# Reading a nanobody interface through its mutants

The starting design is a 125-residue nanobody set against a PASTA domain-containing protein from Sciscionella.

Target sequence: MSRFGLRFRETRQVPVPSLLGLTGSEARSRASKEGLRLIEFGEGARVVSQDPMAEIWAPPGAAVTVWLDGLDVDAPPIPEPRSR

Starting nanobody: QVQLQESGGGLVQAGGSLRLSCAASGGTSSINAVGWFRQAPGKEREFVAASSLILDRTYYADSVRGRFTISRDNAKNTVYLEMNSLKPEDTAVYYCAATTATTFKINSPSDYDFWGQGTQVTVSS

Structure prediction before any mutation:
Amino acid sequence: MSRFGLRFRETRQVPVPSLLGLTGSEARSRASKEGLRLIEFGEGARVVSQDPMAEIWAPPGAAVTVWLDGLDVDAPPIPEPRSR
Amino acid sequence: QVQLQESGGGLVQAGGSLRLSCAASGGTSSINAVGWFRQAPGKEREFVAASSLILDRTYYADSVRGRFTISRDNAKNTVYLEMNSLKPEDTAVYYCAATTATTFKINSPSDYDFWGQGTQVTVSS
């Protein structure tokens, strides 16, 4: 019987890490260590928002979007994400 | 391999509208994002809008937000850019681009592997 195509995936879910305040490079490294994919958007140096938010559980290989625009210190509250 | 072809460019008066199309062929099931970029004479190529196919999400440059809409028709393997309330500063060659990468900066031209030839949009005052 033919097998379904690729079956090599981890079944364990992982909590999405907090990427807030990281540079794009640091965010890529952190997401990669958790087996997550990263889509970056924006012109700034640091993550000011992410979706899904930290501590949401996700399967391995799920994608996280980060918005880059950050202030170094005393950052204001993160604006409402563009999508739910 | 992925091939992209833009269409829909032309001359339009300020305040007018145009819809650009980006038809994709060859290996299209591996595309993870399609973006629109533009380049005016003497300027660097800049991000306009993009659609992530991984997350089914759209992204816009601040200069076009509220005026431009990106959409897609999966049956036709085509991505559209609807441009409304056009201004002379929107005059540029518009390029569509695609990436098959799984991690990328969606507004960075260097993260896109496949490019169309471009279509001229000219907005007169």

Numbering runs sequentially along each chain, without an antibody scheme. The binder's CDR3 loop lies along a target strand, forming backbone hydrogen bonds with its Leu38 and Glu40, and reaches Arg28 on a target helix. CDR2 meets target Ile39, Phe41, Asp51, Ala63 and Thr65.

All structures and binding effects here are computed, not measured. Each mutant is compared with the parent sequence, meaning the best design so far.

## 1. Y59V

Q: Binder Tyr59, in CDR2, rests against target Phe41 and Thr65 and hydrogen-bonds to the latter. Which predicted bin does Y59V belong in: stronger binder, weaker binder, or no change?

A: Weaker binder, by a large predicted margin. The mutant cannot be placed reliably on the target. Valine is probably too short to cover the surface that the ring reaches.

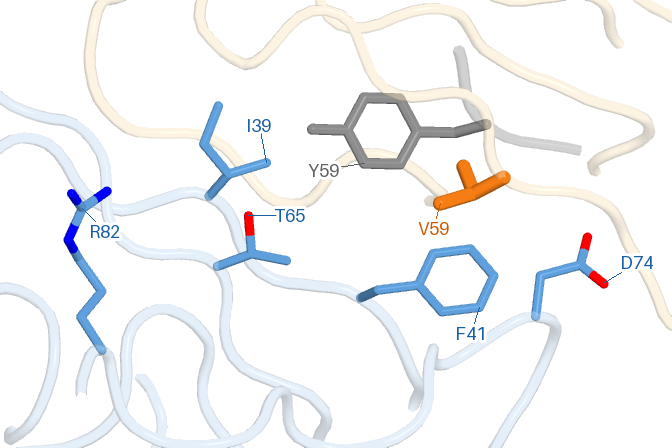
Y59V is shown with the old side chain in gray, the new one in orange, and target residues, including Ile39, Phe41 and Thr65, in blue. Throughout, dashed lines are the polar contacts of just the one model drawn; some don't hold up in repeat predictions, and the text doesn't count them.

## 2. F104I

Q: Binder Phe104, in CDR3, pairs its backbone with target Leu38 and Glu40 and leans on Ile39. Would F104I be considered an affinity-maturing change?

A: No, predicted affinity stays about flat. The backbone bonds survive while the Ile39 contact goes, suggesting that the ring is dispensable. The parent sequence keeps phenylalanine.

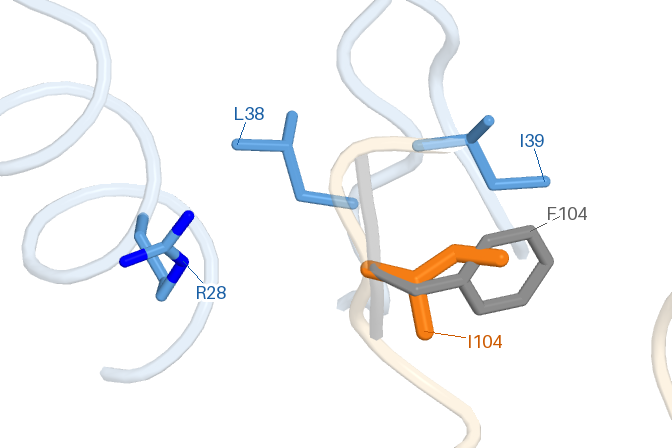
F104I is shown with target Arg28, Leu38 and Ile39.

## 3. I54L + N107S

Q: Binder Ile54, in CDR2, grazes target Arg37, Ile39 and Ala63. Binder Asn107, in CDR3, lies against target Phe41 and Gly42, hydrogen-bonding to the Gly42 backbone and to Glu43. Is I54L + N107S a weaker or stronger partner for the target?

A: Much weaker, the prediction says, with no dependable bound arrangement. Serine may fall short of asparagine's bonding partners, but this pair alone cannot assign the blame.

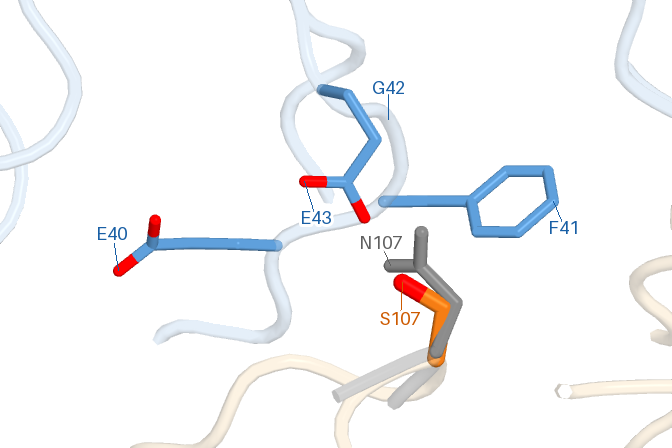
N107S is shown with target Glu40, Phe41, Gly42 and Glu43.

## 4. F104G

Q: Return to binder Phe104, backbone-bonded to the target strand beside Ile39. How would you sort F104G: stronger binder, weaker binder, or no change?

A: A far weaker binder is predicted, and its position is uncertain. Since isoleucine is tolerated, this site probably needs a side chain that supports an extended backbone, which flexible glycine lacks.

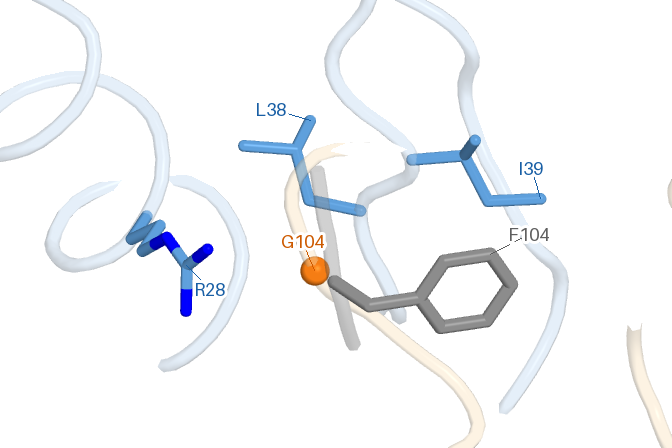
F104G is laid onto the parent's pose beside target Arg28, Leu38 and Ile39.

## 5. I106K

Q: Binder Ile106, in CDR3, nestles against target Ile39 and Phe41 and pairs its backbone with Glu40. Would I106K count as affinity maturation?

A: No, it sharply erodes predicted affinity, and no convincing complex emerges. Putting a charge against these hydrophobic side chains is probably costly.

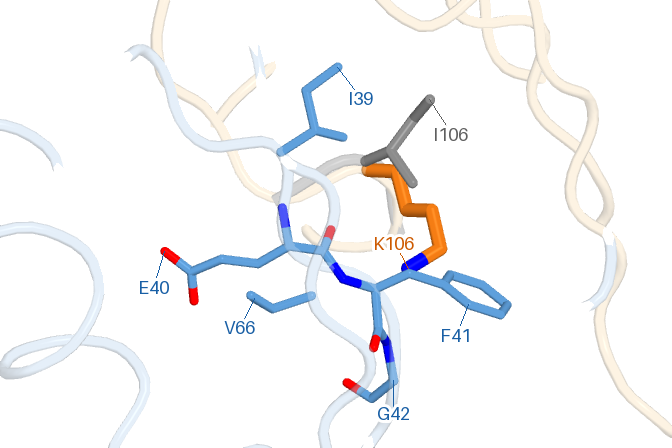
I106K is laid onto the parent's pose near target Ile39, Glu40 and Phe41.

## 6. N107T

Q: Binder Asn107 hydrogen-bonds to target Gly42 and Glu43, where the strand gives way to a loop. Is the N107T mutant a weaker or stronger partner?

A: Far weaker, it appears from the computation, which finds no trustworthy placement. Threonine is polar too, but its short, branched side chain probably cannot reproduce the amide's bonding geometry.

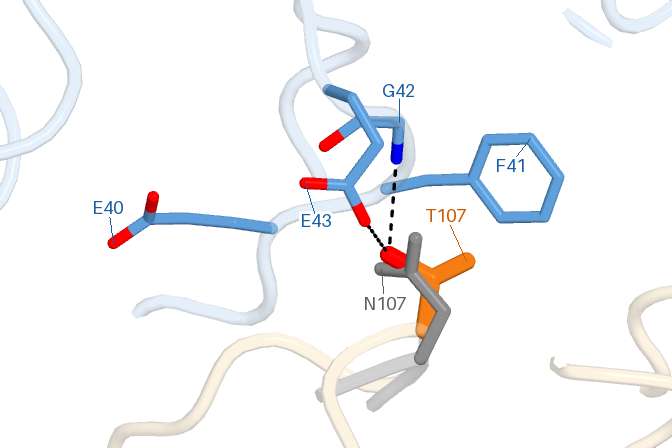
N107T is shown with target Glu40, Phe41, Gly42 and Glu43.

## 7. I54S + D111L

Q: Binder Ile54 brushes target Arg37, Ile39 and Ala63, while binder Asp111, in CDR3, forms a salt bridge with target Arg28. Which bin takes I54S + D111L: stronger, weaker, or no change?

A: Much weaker, as modelled, with no settled pose. One mutation removes hydrophobic bulk and the other a charge, and either or both could be responsible.

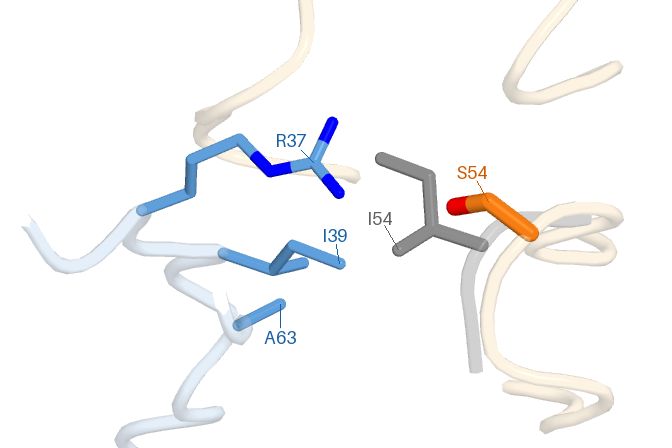
I54S is laid onto the parent's pose beside target Arg37, Ile39 and Ala63.

## 8. Y59V + T103W

Q: Binder Tyr59 covers target Phe41 and Thr65. Binder Thr103, in CDR3, touches target Arg28 and Leu38 and hydrogen-bonds to the Leu38 backbone. Would Y59V + T103W mature affinity?

A: No, predicted affinity falls steeply, and the contacts cannot be read reliably. Y59V already does that alone, so we learn little about tryptophan.

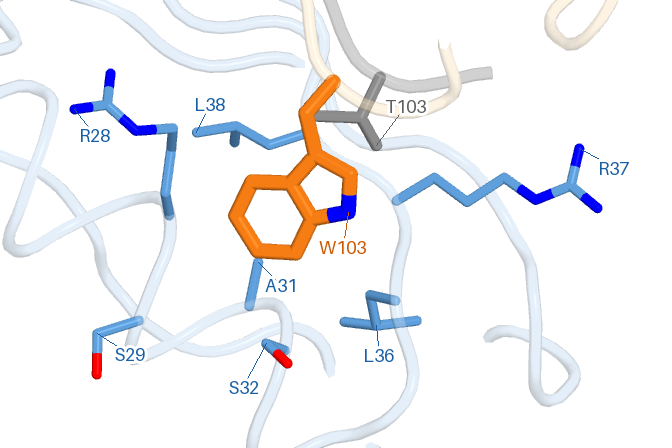
T103W is shown with target Arg28, Ala31, Ser32 and Leu38.

## 9. D111G

Q: Binder Asp111 pairs its negative charge with target Arg28. Is the D111G mutant a weaker or stronger partner?

A: Far weaker by prediction, with no well-defined docking. Losing the salt bridge is the likely cause, although glycine may also loosen the loop. The starting design remains the parent sequence.

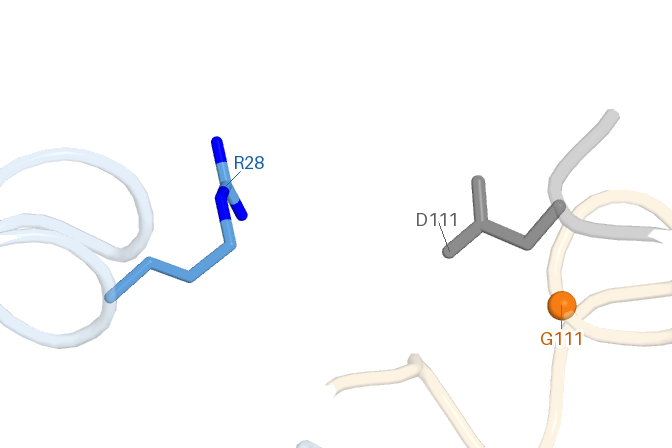
D111G is shown with target Arg28.

## 10. T102D

Q: Binder Thr102, in CDR3, sits against Arg37 on the target strand. Where does T102D go: stronger binder, weaker binder, or no change?

A: Stronger binder, as predicted. Asp102 keeps that contact and adds a backbone hydrogen bond with target Leu38. Longer strand pairing and a negative charge near arginine plausibly both help. T102D joins the parent sequence.

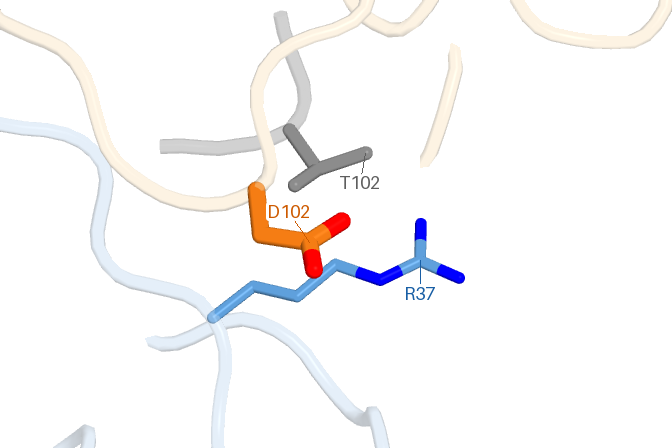
T102D is shown with target Arg37.

## 11. L55N

Q: Binder Leu55, in CDR2, makes hydrophobic contact with target Ile39 and Ala63. Would L55N be considered affinity-maturing?

A: Yes, it matures predicted affinity. Asn55 leaves Ile39, stays against Ala63 and hydrogen-bonds to target Thr65. That polar pairing seems to outweigh the losses, which include binder Thr103's bond to the target Leu38 backbone. L55N is carried forward.

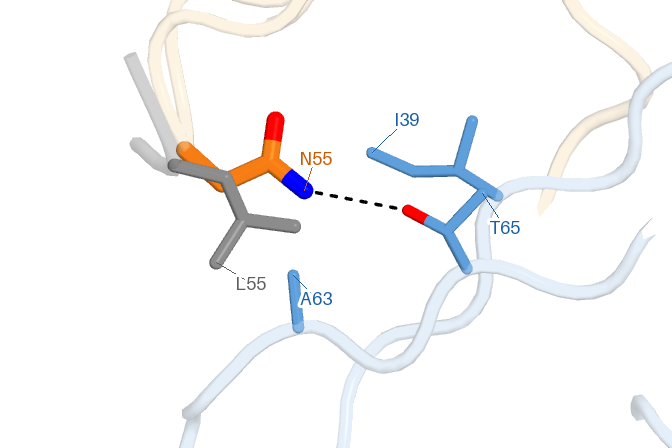
L55N is shown with target Ile39, Ala63 and Thr65.

## 12. I54L

Q: Binder Ile54 now rests on target Arg37 and Ala63. Is the I54L mutant a weaker or stronger partner?

A: Apparently neither, by computation. Leu54 adds contact with target Ile39, while binder Asn55 loses target Ala63, perhaps an even trade. This points toward N107S as the trouble in mutant 3, though the background has since changed. Ile54 stays.

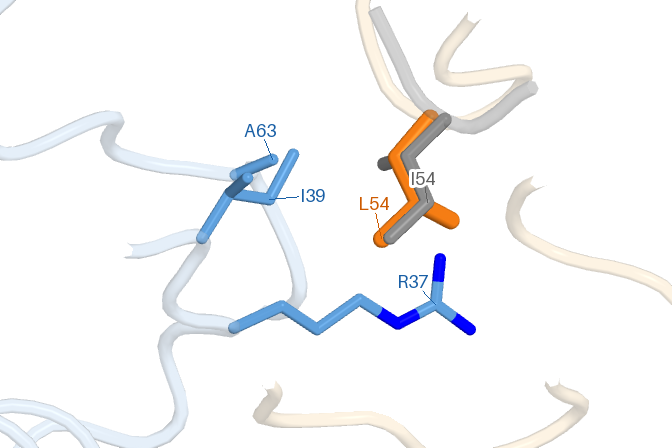
I54L is shown with target Arg37, Ile39 and Ala63.

## 13. I106N + D111W

Q: Binder Ile106 contacts target Ile39 and Phe41, and binder Asp111 bridges to target Arg28. How does I106N + D111W sort: stronger, weaker, or no change?

A: Far weaker, in the prediction. Asn106 retains the backbone bond with target Glu40 but loses both hydrophobic contacts, and Trp111 lies against Arg28 without a salt bridge. In CDR2, Asn55 and Arg57 lose touch with target Ala63 and Trp67 respectively, and Tyr59 loses its hydrogen bond. Backbone pairing alone seems insufficient, though each mutation's share is unknown.

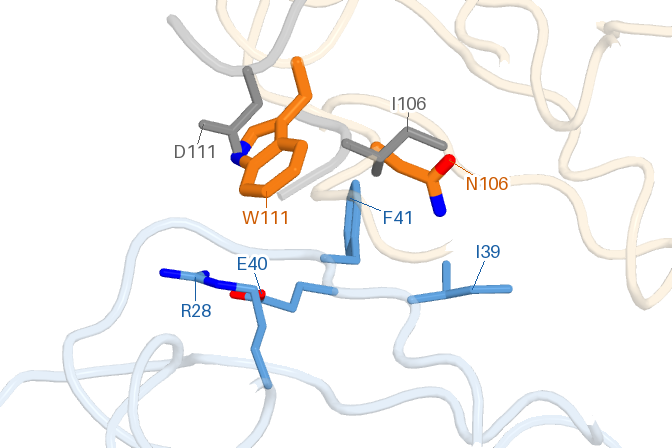
I106N + D111W is shown with target Arg28, Ile39, Glu40 and Phe41.

## 14. V34M + T103F

Q: Binder Val34, in CDR1, has no consistent target contact, while binder Thr103 touches target Arg28 and Leu38. Would V34M + T103F be an affinity-maturing change?

A: Yes, computed affinity rises. Phe103 keeps both contacts and reaches Ala31 and Ser32 on the target helix, while Met34 stays off the interface. Target Arg37 gains a hydrogen bond with binder Asn32 and loses a salt bridge it makes with binder Asp102 in the parent sequence. Broader coverage of the helix is a plausible explanation, but neither mutation is tested alone. Both are kept.

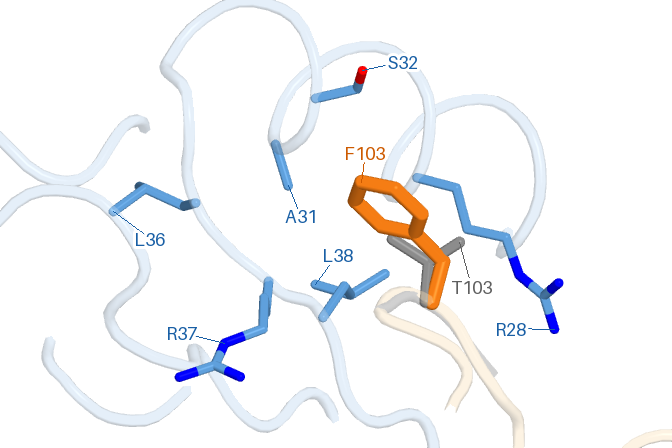
T103F is shown with target Arg28, Ala31, Ser32 and Leu38.

## 15. S52A + N107M

Q: Binder Ser52, in CDR2, skims target Ile39, and binder Asn107 contacts target Phe41 while bonding to Gly42 and Glu43. Is S52A + N107M a weaker or stronger partner?

A: Much weaker, it appears from modelling. Ala52 still skims Ile39, but Met107 retains only Phe41. Binder Asn32 and Phe47 lose their links to target Arg37 and Phe41 respectively, and gains at binder Ile54, Asp102 and Phe103 do not compensate. The missing amide is the likeliest cause, consistent with N107T, although S52A may contribute.

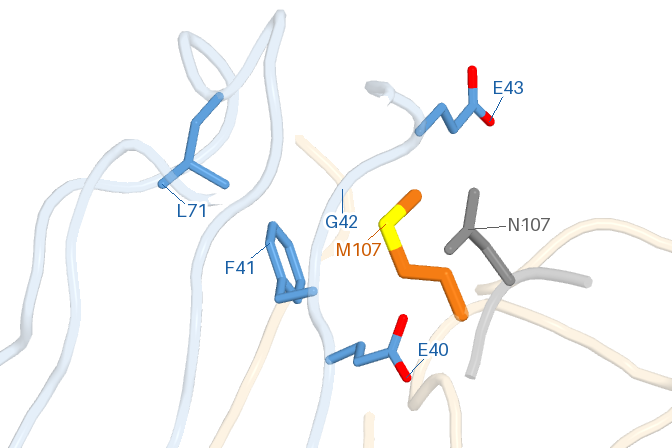
N107M is shown with target Glu40, Phe41, Gly42 and Glu43.

## 16. Y59F

Q: Binder Tyr59 still lies on target Phe41 and Thr65, hydrogen-bonding to the threonine. Which bin fits Y59F: stronger binder, weaker binder, or no change?

A: Essentially no predicted change. Phe59 loses the bond, keeps both contacts and adds target Ile39. Binder Arg57 also reaches target Thr65, and binder Arg65 forms a salt bridge with target Asp72. Set beside Y59V, this suggests that the ring matters more than the hydroxyl. Tyr59 stays.

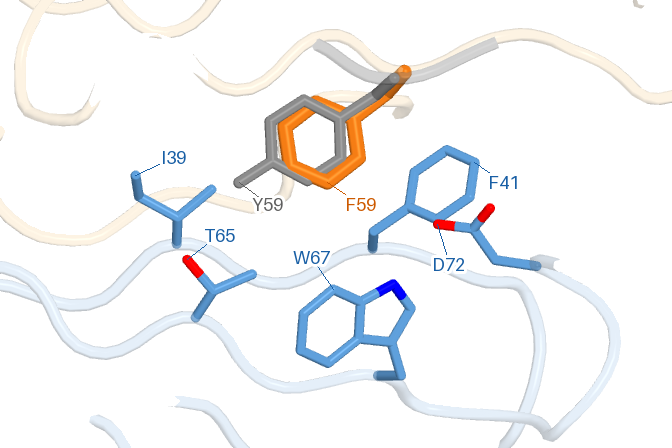
Y59F is shown with target Ile39, Phe41, Thr65 and Asp72.

## 17. D102Y

Q: Binder Asp102 touches target Arg37 and pairs its backbone with Leu38. Would D102Y mature affinity?

A: No, it erodes predicted affinity. Tyr102 keeps both interactions, and binder Phe103 gains contact with Arg37, so the contacts do not explain the drop. Losing the negative charge near that arginine might. Asp102 stays.

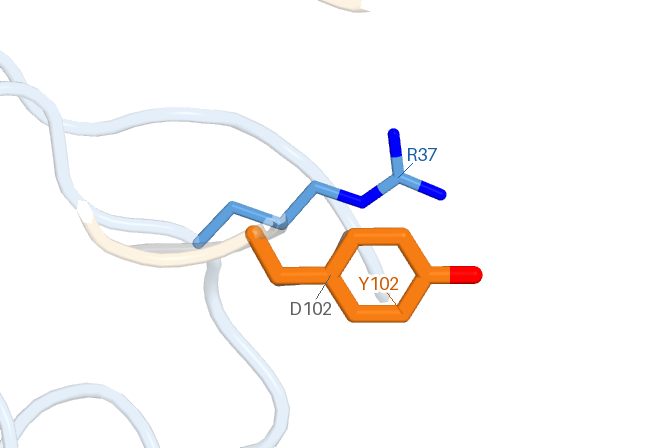
D102Y is shown with target Arg37.

## What this target wants from a binder

The best design carries V34M + L55N + T102D + T103F. It is predicted to bind far better than the start, with a confidently modelled interface.

Final nanobody: QVQLQESGGGLVQAGGSLRLSCAASGGTSSINAMGWFRQAPGKEREFVAASSLINDRTYYADSVRGRFTISRDNAKNTVYLEMNSLKPEDTAVYYCAATTADFFKINSPSDYDFWGQGTQVTVSS

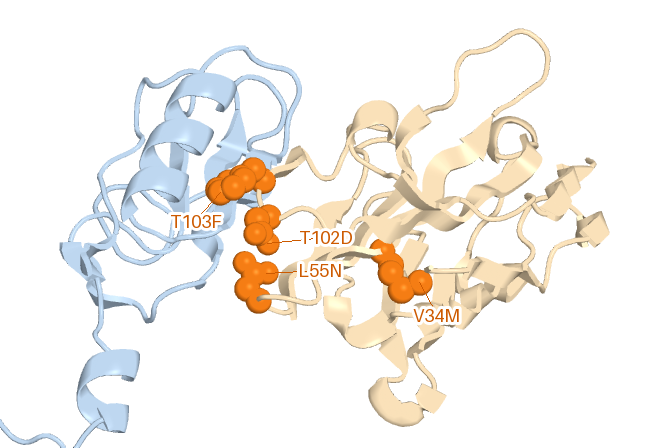
The whole final complex shows the target in pale blue, the binder in pale orange, and side chains that differ from the start as orange spheres.

The predictions favor a CDR3 that pairs with the target strand through the backbones of binder positions 102, 104 and 106. Position 104 accepts phenylalanine or isoleucine, while position 106 suits a hydrophobic side chain against target Ile39 and Phe41. Around this core, they favor asparagine at binder position 107 for target Gly42 and Glu43, and aspartates at binder positions 102 and 111, facing target Arg37 and Arg28 respectively. Binder Phe103 covers the target helix, though its predicted benefit is seen only together with binder Met34.

In CDR2, the predictions favor an aromatic ring at position 59 and a hydrogen-bonding partner for target Thr65 at position 55, while position 54 takes isoleucine or leucine. They argue against shrinking binder position 59 to valine, placing glycine at 104 or 111, putting lysine at 106, replacing Asn107, or trading Asp102 for tyrosine.